Biochemist: A loop phenylalanine sits amid the site on our target, an allophanate hydrolase C-terminal domain-containing protein from Actinomycetota.

The target sequence is: MTRIFFNGQAMVGGPFHASVADALIGPVTTAPGYRFFSIRDVCPGLLPDPSVSTAIEGELYDITLDHLRDVILPGEPAELELGVIKLADGTACLSMLLARGELDRGVHQEITTYGGWRPYLATLGRTA

The starting nanobody is: EVQLVESGGGLVQAGGSLRLSCVASGIPSLSPLMAWYRQPPGNERDWVATIIRKYAFYADSVKGRFTVSRDNAKNTLYLQMNSLEPEDTATYYCWDNKRFIWGQGTLVTVSS

Co-folded model of the target and the binder:
């Protein structure tokens, strides 16, 4: 078993939650030092940045590496890559991150000030 | 140009069955994650089922009645819908998650 942070489509109420629902631990927040981006308003991307003090809301899950390999990673878009983050309690876990080079493309809307995917979607009149 | 085209919708009596198809063109293979959504008349688009490679996941409202499957040789995603209810009436859409594209939809009407 290993811990993973989800902050988008896999969260409770999201379209891909069923693939991880049995593994849910609960709501959590990242440590300070993360920026957050919208990818075509379909999914978000998390980016570590030690120059900021912002933290991003999400959910913590306890999964097997087999499930990560066979279910989670194949379903992820090309704009995201697997990495390691720090949670507000100081512990580390896996997370999908905005892939290297995606920030330089300049095509993703920064949504850091909303603090999470659900608050951002609310500004669009969406629940998922 | 990548396109998704749904078919197989129609009018069916409650308790009946339909099989929807979604054919992808302009690509050599379906994305690993494909999904079915539906939009009931006058309502928002709702998630129905997801298939990630061979693993299938379902909304509670359709679990046990609907089956998602894929035929990669035909670039086709299927939704087998059994024990249909009037509440299943909707336009059904397929979704390619890697390419972020929708099909144009196929209408399913379930009469009581």
């Amino acid at each position: 078993m290993t811990r993973i942070f989800f902050n988008g489509q896999a969260m409770v109420g999201g379209p891909f939650h069923a693939s991880v629902a049995d593994a849910l631990i609960g709501p959590v927040t990242t440590a300070p030092g993360y920026r957050f981006f919208s990818i075509r308003d379909v999914c978000p991307g998390l980016l570590p940045d030690p120059s900021v003090s912002t933290a991003i809301e999400g959910e913590l899950y306890d999964i097997t590496l087999d499930h990560l390999r066979d279910v989670i990673l194949p379903g992820e878009p090309a704009e995201l890559e697997l990495g390691v983050i720090k949670l507000a309690d100081g512990t580390a876990c896996l997370s999908m991150l905005l892939a290297r080079g995606e920030l330089d493309r300049g095509v993703h809307q920064e949504i850091t000030t909303y603090g999470g995917w659900r608050p951002y979607l609310a500004t669009l009149g969406r629940t998922a | 140009e990548v396109q998704l085209v749904e078919s197989g919708g129609g009018l069916v009596q409650a308790g009946g069955s339909l099989r929807l198809s979604c054919v992808a063109s302009g690509i050599p293979s379906l994305s690993p994650l494909m999904a079915w959504y539906r939009q009931p008349p006058g309502n928002e688009r709702d998630w129905v089922a997801t298939i990630i490679r061979k693993y299938a996941f379902y909304a509670d409202s359709v679990k046990g009645r609907f089956t998602v499957s894929r035929d990669n040789a035909k670039n086709t995603l299927y939704l087998q819908m059994n024990s249909l209810e009037p509440e299943d009436t909707a336009t059904y859409y397929c979704w390619d998650n890697k390419r972020f594209i929708w099909g144009q939809g196929t209408l399913v009407t379930v009469s009581s």

Structural biologist: Structures and outcomes alike are computed, not measured, with each effect drawn from comparing predicted interfaces. Numbering is sequential along each chain, with no antibody scheme. Every candidate alters the parent sequence, the best nanobody so far, and only improvements carry forward.

Biochemist: In the binder, Thr50 grazes target Pro15 and Phe16; Phe57 covers Ala18, Ser19 and Val71; Asn97 meets Phe16 and Gly75; and Phe100 lies against Ile39, Arg40, Val42, Cys43 and Pro77. What's the binding outcome of Thr50→Ser + Phe57→Leu + Asn97→Ser + Phe100→Trp?

Structural biologist: A predicted reduction, with no reliable placement of the nanobody. Three side chains shrink and one grows, possibly spoiling the fit in several places.

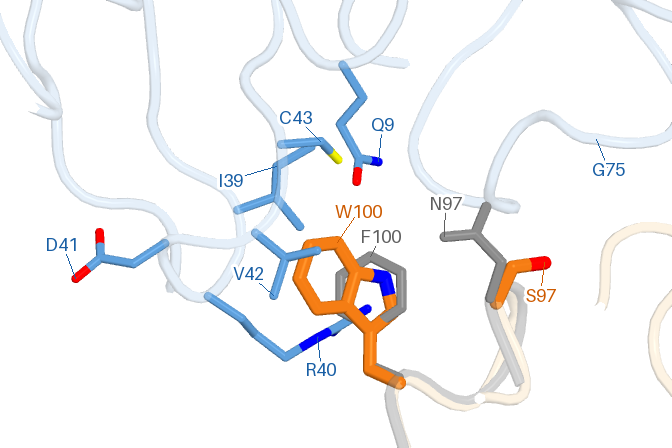
Phe100→Trp and Asn97→Ser overlaid on the parent's pose, old side chains gray and new orange, with target residues including Val42 and Gly75 blue. In every panel, a dashed line is a polar contact in that particular model; some don't hold up in repeat predictions, and the text doesn't count them.

Biochemist: Binder Leu33, in CDR1, touches target Phe16 and Gly75, while Tyr55, in CDR2, touches Asp70 and Val71. What does Leu33→Arg + Tyr55→Pro do to binding?

Structural biologist: It weakens predicted binding and leaves the pose uncertain. Proline removes an aromatic ring and may distort CDR2, though either substitution could be responsible.

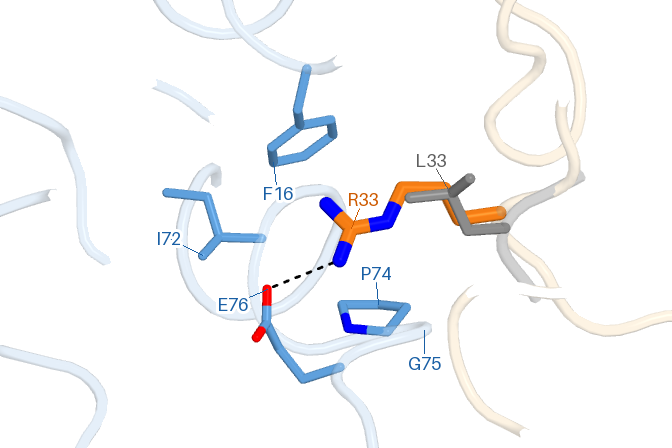
Leu33→Arg near target Phe16, Gly75 and Glu76.

Biochemist: Binder Tyr58 has no stable contact, unlike Leu33 against target Phe16. In the model, does Leu33→Thr + Tyr58→Phe tighten or loosen the complex?

Structural biologist: It loosens the modelled complex, and no clear arrangement emerges. The shorter threonine may not reach that phenylalanine.

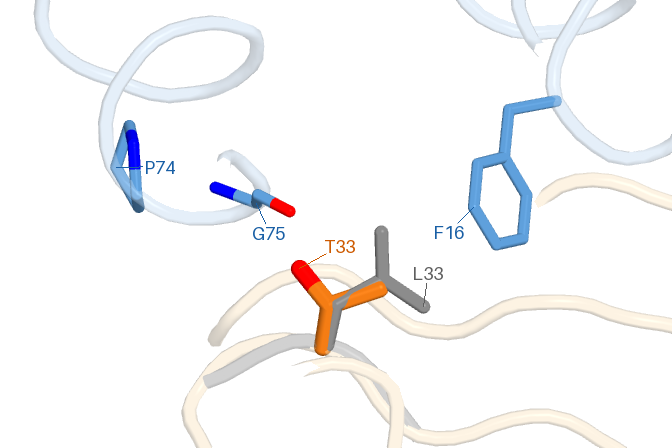
Leu33→Thr overlaid on the parent's pose, near target Phe16, Pro74 and Gly75.

Biochemist: Binder Asn97, in CDR3, hydrogen-bonds to the target's Gly75 backbone, while Pro28 lacks a steady partner. Does Pro28→Thr + Asn97→Gln improve binding?

Structural biologist: No, predicted binding is worse, with no dependable pose. Glutamine keeps the amide, but its extra carbon might misalign it.

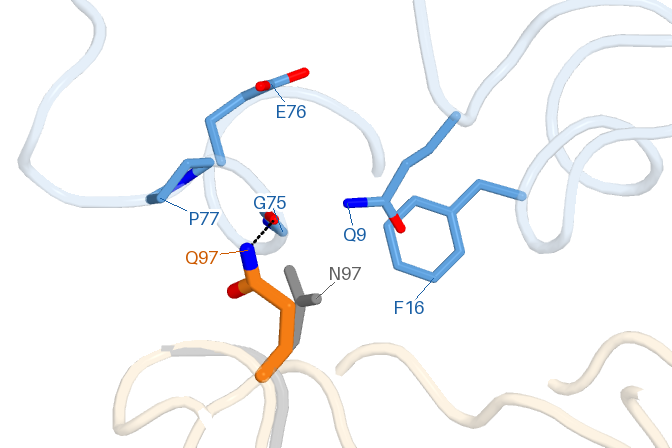
Asn97→Gln near target Gln9, Phe16 and Gly75.

Biochemist: Binder Arg53 leans on target Pro74, and Phe57 on the helical residues Ala18, Ser19 and Val71. What's the outcome of Arg53→Leu + Phe57→Gln?

Structural biologist: A reduction in expected binding, with the docking unresolved. A flexible amide may cover that largely nonpolar patch less well than a ring.

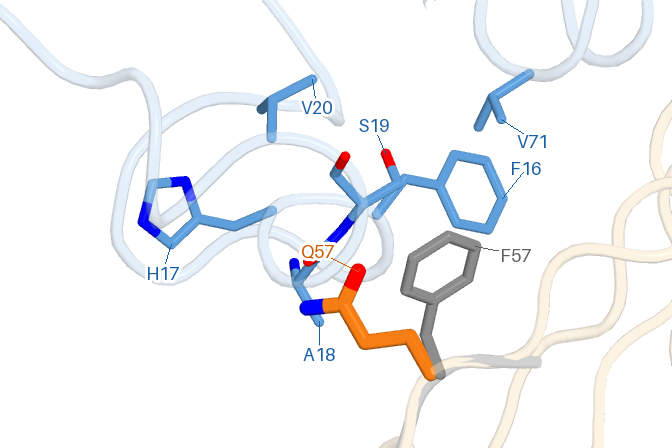
Phe57→Gln overlaid on the parent's pose, near target Ala18, Ser19 and Val71.

Biochemist: Binder Tyr55 and Phe57 share target Val71, Asn97 bonds to Gly75, and Phe100 covers the Val42 patch. What does Tyr55→Phe + Phe57→Met + Asn97→Tyr + Phe100→Trp do?

Structural biologist: It weakens computed binding. Two enlarged CDR3 side chains could crowd each other, but without a trustworthy pose that is conjecture.

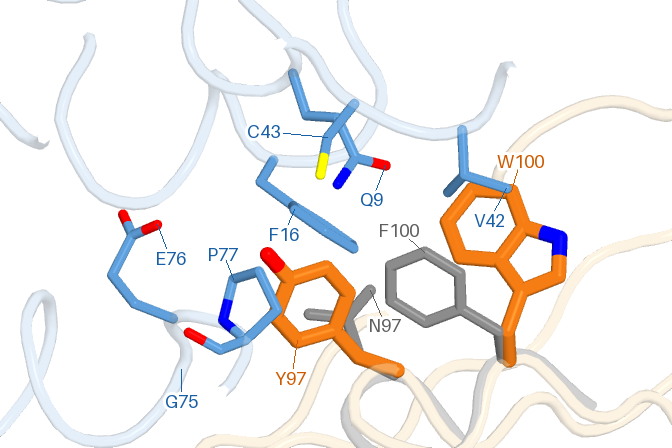
Phe100→Trp and Asn97→Tyr overlaid on the parent's pose, near target Phe16, Val42 and Pro77.

Biochemist: Binder Pro28 and Ser29 make no lasting contact; Leu33 meets target Phe16 and Gly75, and Phe57 the helical patch. Does Pro28→Thr + Ser29→Phe + Leu33→Arg + Phe57→Tyr tighten or loosen the complex?

Structural biologist: It tightens the modelled complex and becomes the parent sequence. Arg33 keeps leucine's contacts, adding a hydrogen bond to target Gln9 and a salt bridge with Glu76. Tyr57 covers the same patch, while Thr28 and Phe29 find no steady partner. Target Phe16 gains binder Ile52 and loses Asn97. Arginine's nonpolar stem and charged tip plausibly explain the gain, though it isn't isolated, and it lost earlier alongside Pro55.

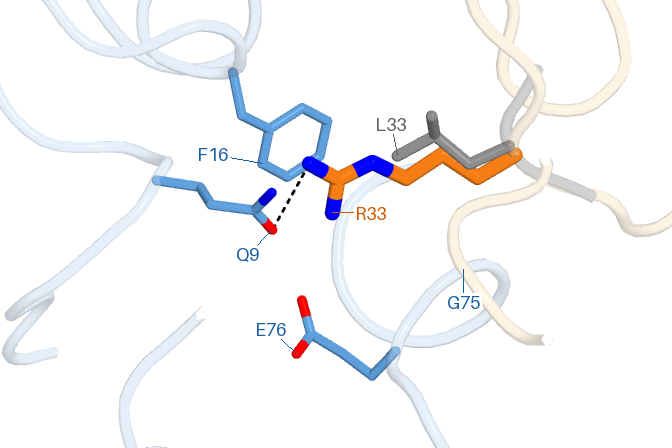
Leu33→Arg with target Gln9, Phe16, Gly75 and Glu76.

Biochemist: Binder Tyr57 rests on the helical patch, and Asn97 now hydrogen-bonds to target Gln9 and Gly75. Does Tyr57→Ser + Asn97→Trp improve binding?

Structural biologist: Yes, by a large predicted margin, so both carry forward. Ser57 hydrogen-bonds to the backbone of target Pro15 and Ala18, and Trp97 spreads across Gln9, Pro15, Phe16 and Val42. Binder Arg53 gains a bond to the target's Asp70 backbone, while Ile52 leaves Val71. The broad indole and small hydroxyl may together let the nanobody settle differently.

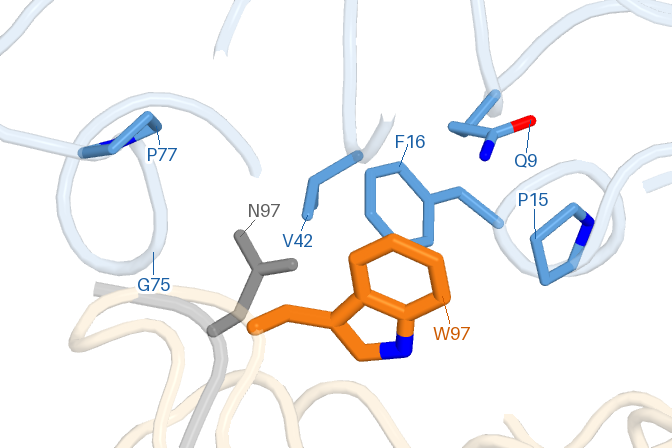
Asn97→Trp with target Gln9, Pro15, Phe16 and Val42.

Biochemist: Binder Ile52 touches target Phe16, and Arg53 has that Asp70 bond. What's the binding outcome of Ile52→Val + Arg53→Asn?

Structural biologist: A predicted improvement, giving a new parent sequence. Val52 keeps target Phe16 and adds Ser19; Asn53 keeps the bond and adds Val71, although Trp97 loses Gln9. Shorter side chains may let CDR2 sit closer.

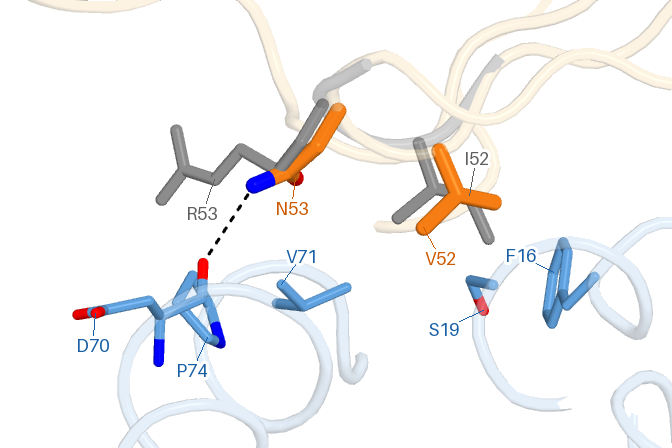
Ile52→Val and Arg53→Asn with target Phe16, Ser19, Asp70 and Val71.

Biochemist: Binder Arg33 now bonds to the target's Ile72 backbone as well as pairing with Glu76. Asn53 holds Asp70, Tyr55 has moved to Ala18, Ser19 and His67, and Trp97 covers Pro15, Phe16 and Val42. What does Arg33→Ile + Asn53→Tyr + Tyr55→Val + Trp97→Ile do?

Structural biologist: It greatly weakens predicted binding, leaving no credible pose. Isoleucine cannot form the salt bridge, and losing two aromatic surfaces probably adds to the cost.

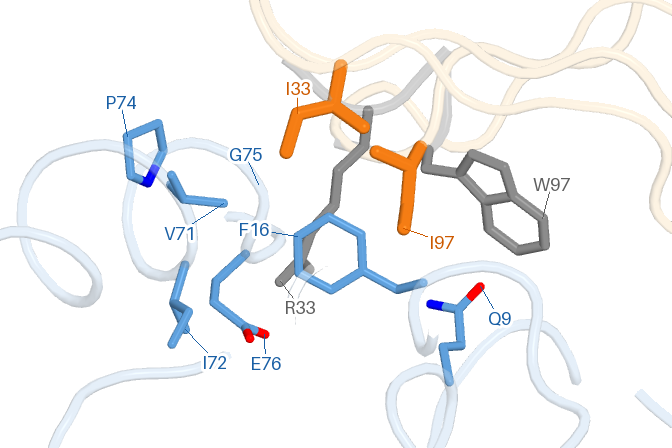
Arg33→Ile and Trp97→Ile near target Phe16, Ile72 and Glu76.

Biochemist: Alongside those contacts, binder Lys98 touches target Gly75 and bonds to the backbone of Pro74 and Glu76. Does Arg33→Phe + Asn53→Gly + Tyr55→Phe + Lys98→Tyr tighten or loosen the complex?

Structural biologist: It loosens the modelled complex sharply, and the placement is doubtful. Removing two positive charges near the target's acidic Glu76 is one plausible cause.

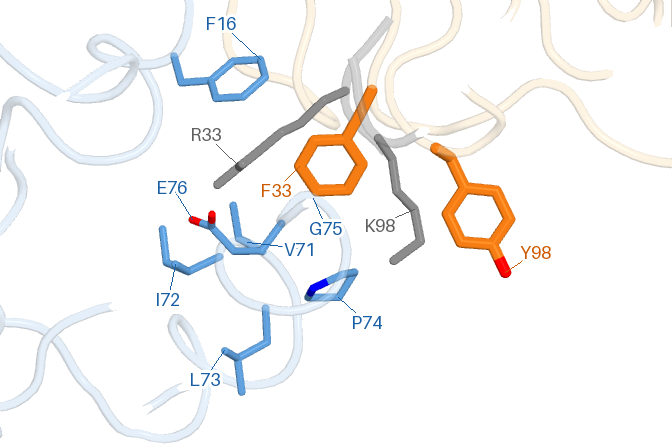
Arg33→Phe and Lys98→Tyr near target Pro74, Gly75 and Glu76.

Biochemist: Binder Asn53 meets target Asp70 and Val71, and Tyr55 lies against Ala18, Ser19 and His67. Does Asn53→Gln + Tyr55→Arg improve binding?

Structural biologist: No, predicted binding is far worse, with no settled pose. The longer amide may miss its backbone partner, and arginine may be a poor replacement for the ring.

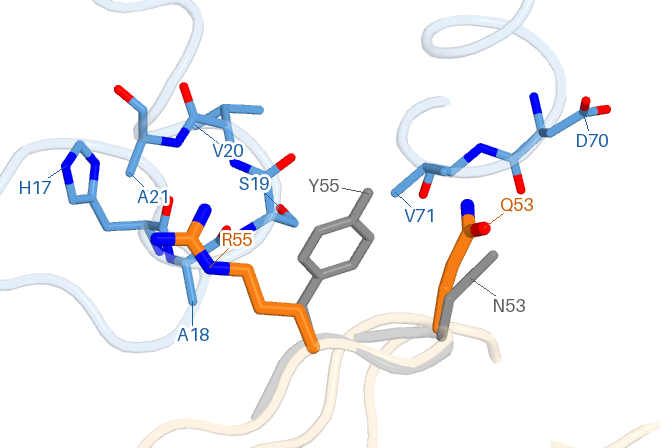
Tyr55→Arg and Asn53→Gln overlaid on the parent's pose, near target Ser19, Asp70 and Val71.

Biochemist: Binder Pro32 sits against target Pro74 and Gly75, and Thr50 against Pro15 and Phe16. What's the outcome of Pro32→Arg + Thr50→Asn?

Structural biologist: A large predicted reduction in binding. The geometry is unresolved, but these target loops may favor compact neighbors over longer, more polar ones.

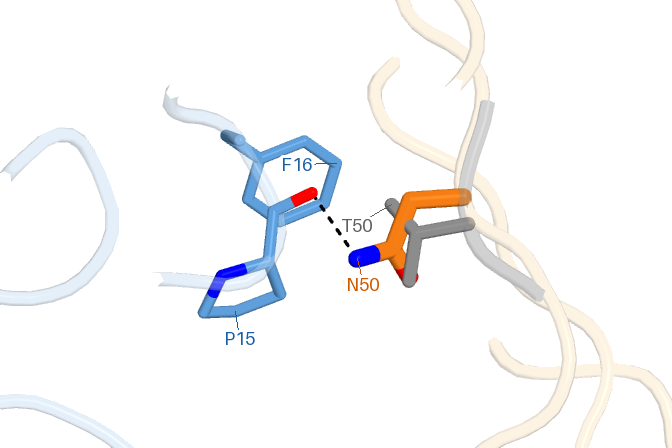
Thr50→Asn beside target Pro15 and Phe16.

Biochemist: Binder Tyr55 still adjoins target Ala18, and Phe100 contacts Ile39, Arg40, Val42, Pro77 and Glu79. What does Tyr55→His + Phe100→Leu do to binding?

Structural biologist: It weakens computed binding greatly. His55 holds no stable contact. Leu100 makes a backbone hydrogen bond to target Arg40 but retains only Pro77 as a packing partner. That bond apparently cannot repay the lost aromatic coverage.

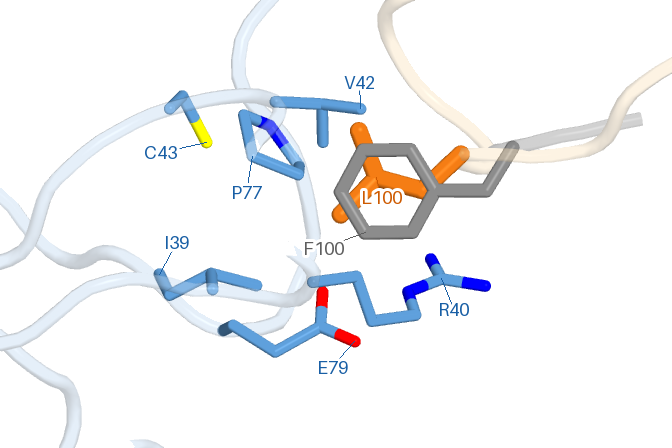
Phe100→Leu with target Ile39, Arg40, Val42 and Pro77.

Biochemist: Binder Arg33 pairs with target Glu76, and Trp97 spans Pro15, Phe16 and Val42. Does Arg33→His + Trp97→Gln tighten or loosen the complex?

Structural biologist: It loosens the modelled complex considerably. His33 still touches target Phe16 and bonds to the Val71 backbone, but the salt bridge is gone. Gln97 bonds to Gln9 and keeps Phe16, losing Pro15 and Val42. Binder Asn53 also lets go. Lost charge pairing and packing probably outweigh the new hydrogen bonds.

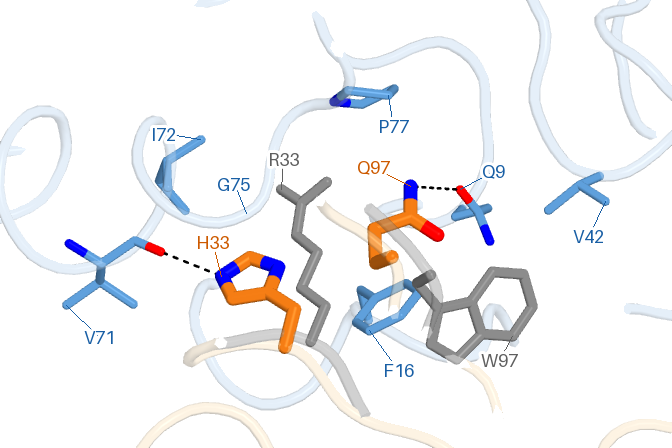
Arg33→His and Trp97→Gln with target Gln9, Phe16 and Val71.

Biochemist: Binder Pro32 touches target Pro74 and Gly75, Val52 touches Phe16 and Ser19, Ser57 bonds to the Pro15 backbone, and Phe100 covers the Val42 patch. Does Pro32→Glu + Val52→Gly + Ser57→Val + Phe100→Leu improve binding?

Structural biologist: No, expected binding is much worse, without a convincing pose. Glycine removes a packing side chain and valine lacks serine's hydroxyl, so several losses may combine.

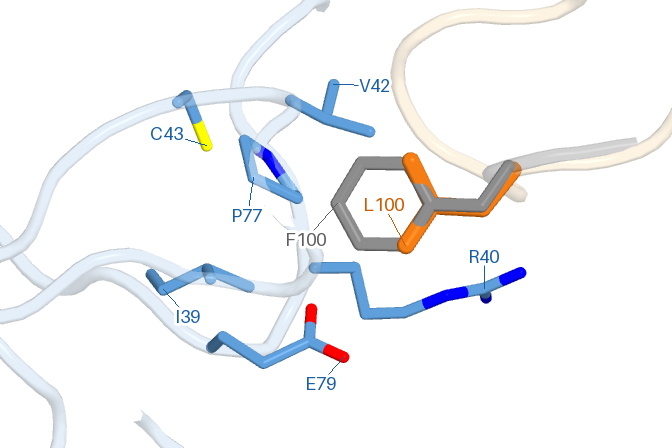
Phe100→Leu overlaid on the parent's pose, near target Ile39, Val42 and Pro77.

Biochemist: Binder Ser57 has that backbone bond, and Trp97 lies over target Pro15, Phe16 and Val42. What's the binding outcome of Ser57→Phe + Trp97→Asn?

Structural biologist: A predicted improvement, and both enter the parent sequence. Phe57 covers target Ala18, Ser19 and Val71 again, and Asn97 regains its Gly75 backbone bond. Binder Arg33 recovers Gln9, and Val52 reaches Val71. The contacts don't explain why nearly the opposite change helped earlier. The different residues now at 52 and 53, or phenylalanine in place of tyrosine, may matter.

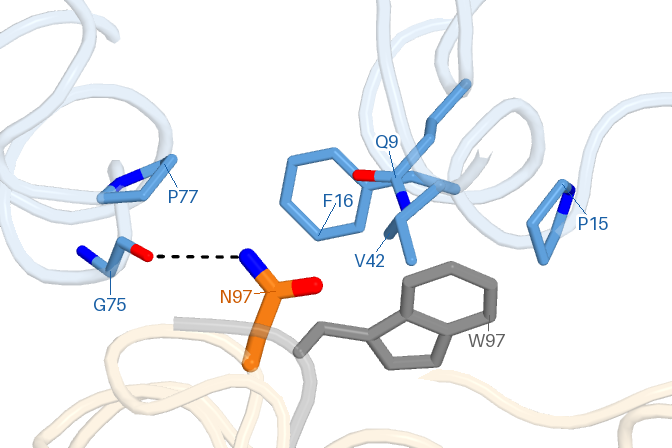
Trp97→Asn with target Pro15, Phe16, Val42 and Gly75.

Biochemist: Binder Arg33 engages target Gln9, Phe16, Gly75 and Glu76, and Tyr55 is back on Asp70 and Val71. What does Arg33→Trp + Tyr55→Leu do?

Structural biologist: It weakens predicted binding severely, and the pose becomes unreliable. Tryptophan offers bulk without a charge for Glu76, and leucine may cover the helix less well.

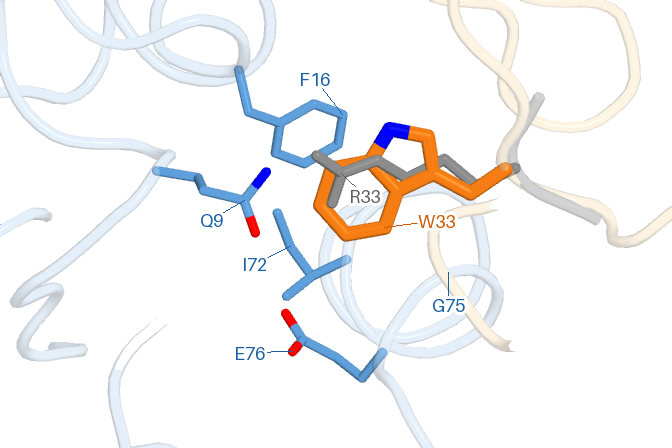
Arg33→Trp near target Gln9, Phe16 and Glu76.

Biochemist: Binder Phe29 has no regular partner, Tyr55 meets target Asp70 and Val71, Asn97 bonds to Gly75, and Phe100 covers the Val42 patch. Does Phe29→Ser + Tyr55→His + Asn97→Gly + Phe100→Tyr tighten or loosen the complex?

Structural biologist: It loosens the modelled complex greatly. Ser29 stays unengaged and His55 keeps tyrosine's partners, but Gly97 only brushes the target. Tyr100 keeps Val42 yet shifts toward Gln9 and Phe16, while binder Arg33 loses its hydrogen bond and salt bridge. The CDR3 substitutions may thus disturb CDR1's polar contacts too.

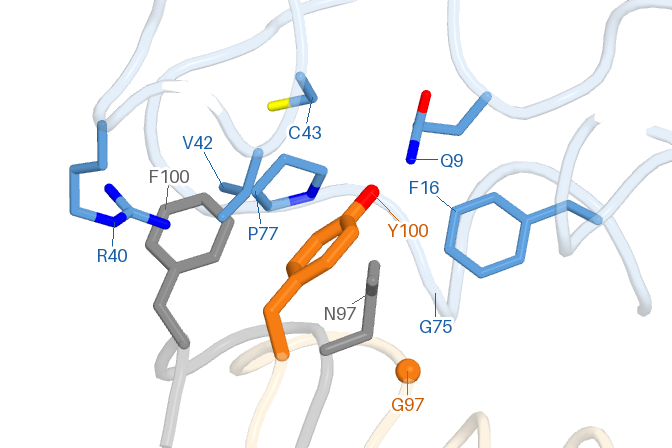
Phe100→Tyr and Asn97→Gly with target Gln9, Phe16, Val42 and Gly75.

Biochemist: Which candidate is best overall?

Structural biologist: The one that restores Phe57 and Asn97. It differs from the start by Pro28→Thr + Ser29→Phe + Leu33→Arg + Ile52→Val + Arg53→Asn, with far better predicted binding and a confidently modelled interface.

Its sequence is: EVQLVESGGGLVQAGGSLRLSCVASGITFLSPRMAWYRQPPGNERDWVATIVNKYAFYADSVKGRFTVSRDNAKNTLYLQMNSLEPEDTATYYCWDNKRFIWGQGTLVTVSS

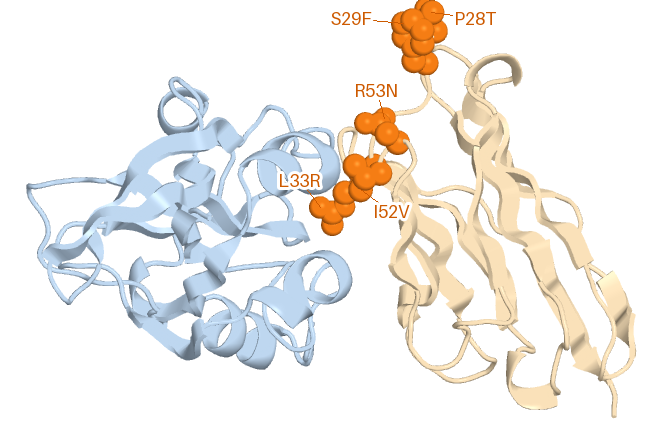
The whole final complex, target pale blue and binder pale orange, with side chains that differ from the start as orange spheres.

Biochemist: So what does this target want from a binder?

Structural biologist: The predictions favor arginine at binder position 33, lying along target Phe16 and reaching Gln9 and Glu76. They favor Phe100 on the largely nonpolar patch around target Val42, and Tyr55 against Asp70 and Val71. Compact Pro32, Thr50 and Val52 fit against the target's loops, with Asn53 accompanying the valine. Binder Tyr37 and Trp47 cover target Pro15, and Trp95 meets Val42.

Positions 57 and 97 seem best chosen together. Serine with tryptophan does well, but alongside Val52 and Asn53 the preference is phenylalanine on the helical patch and asparagine bonding to target Gly75.

The predictions disfavor candidates that remove the charge at 33, put a charge at 32, or replace Tyr55 or Phe100, even with other aromatics. Since every candidate combines substitutions, each single-position preference remains an inference.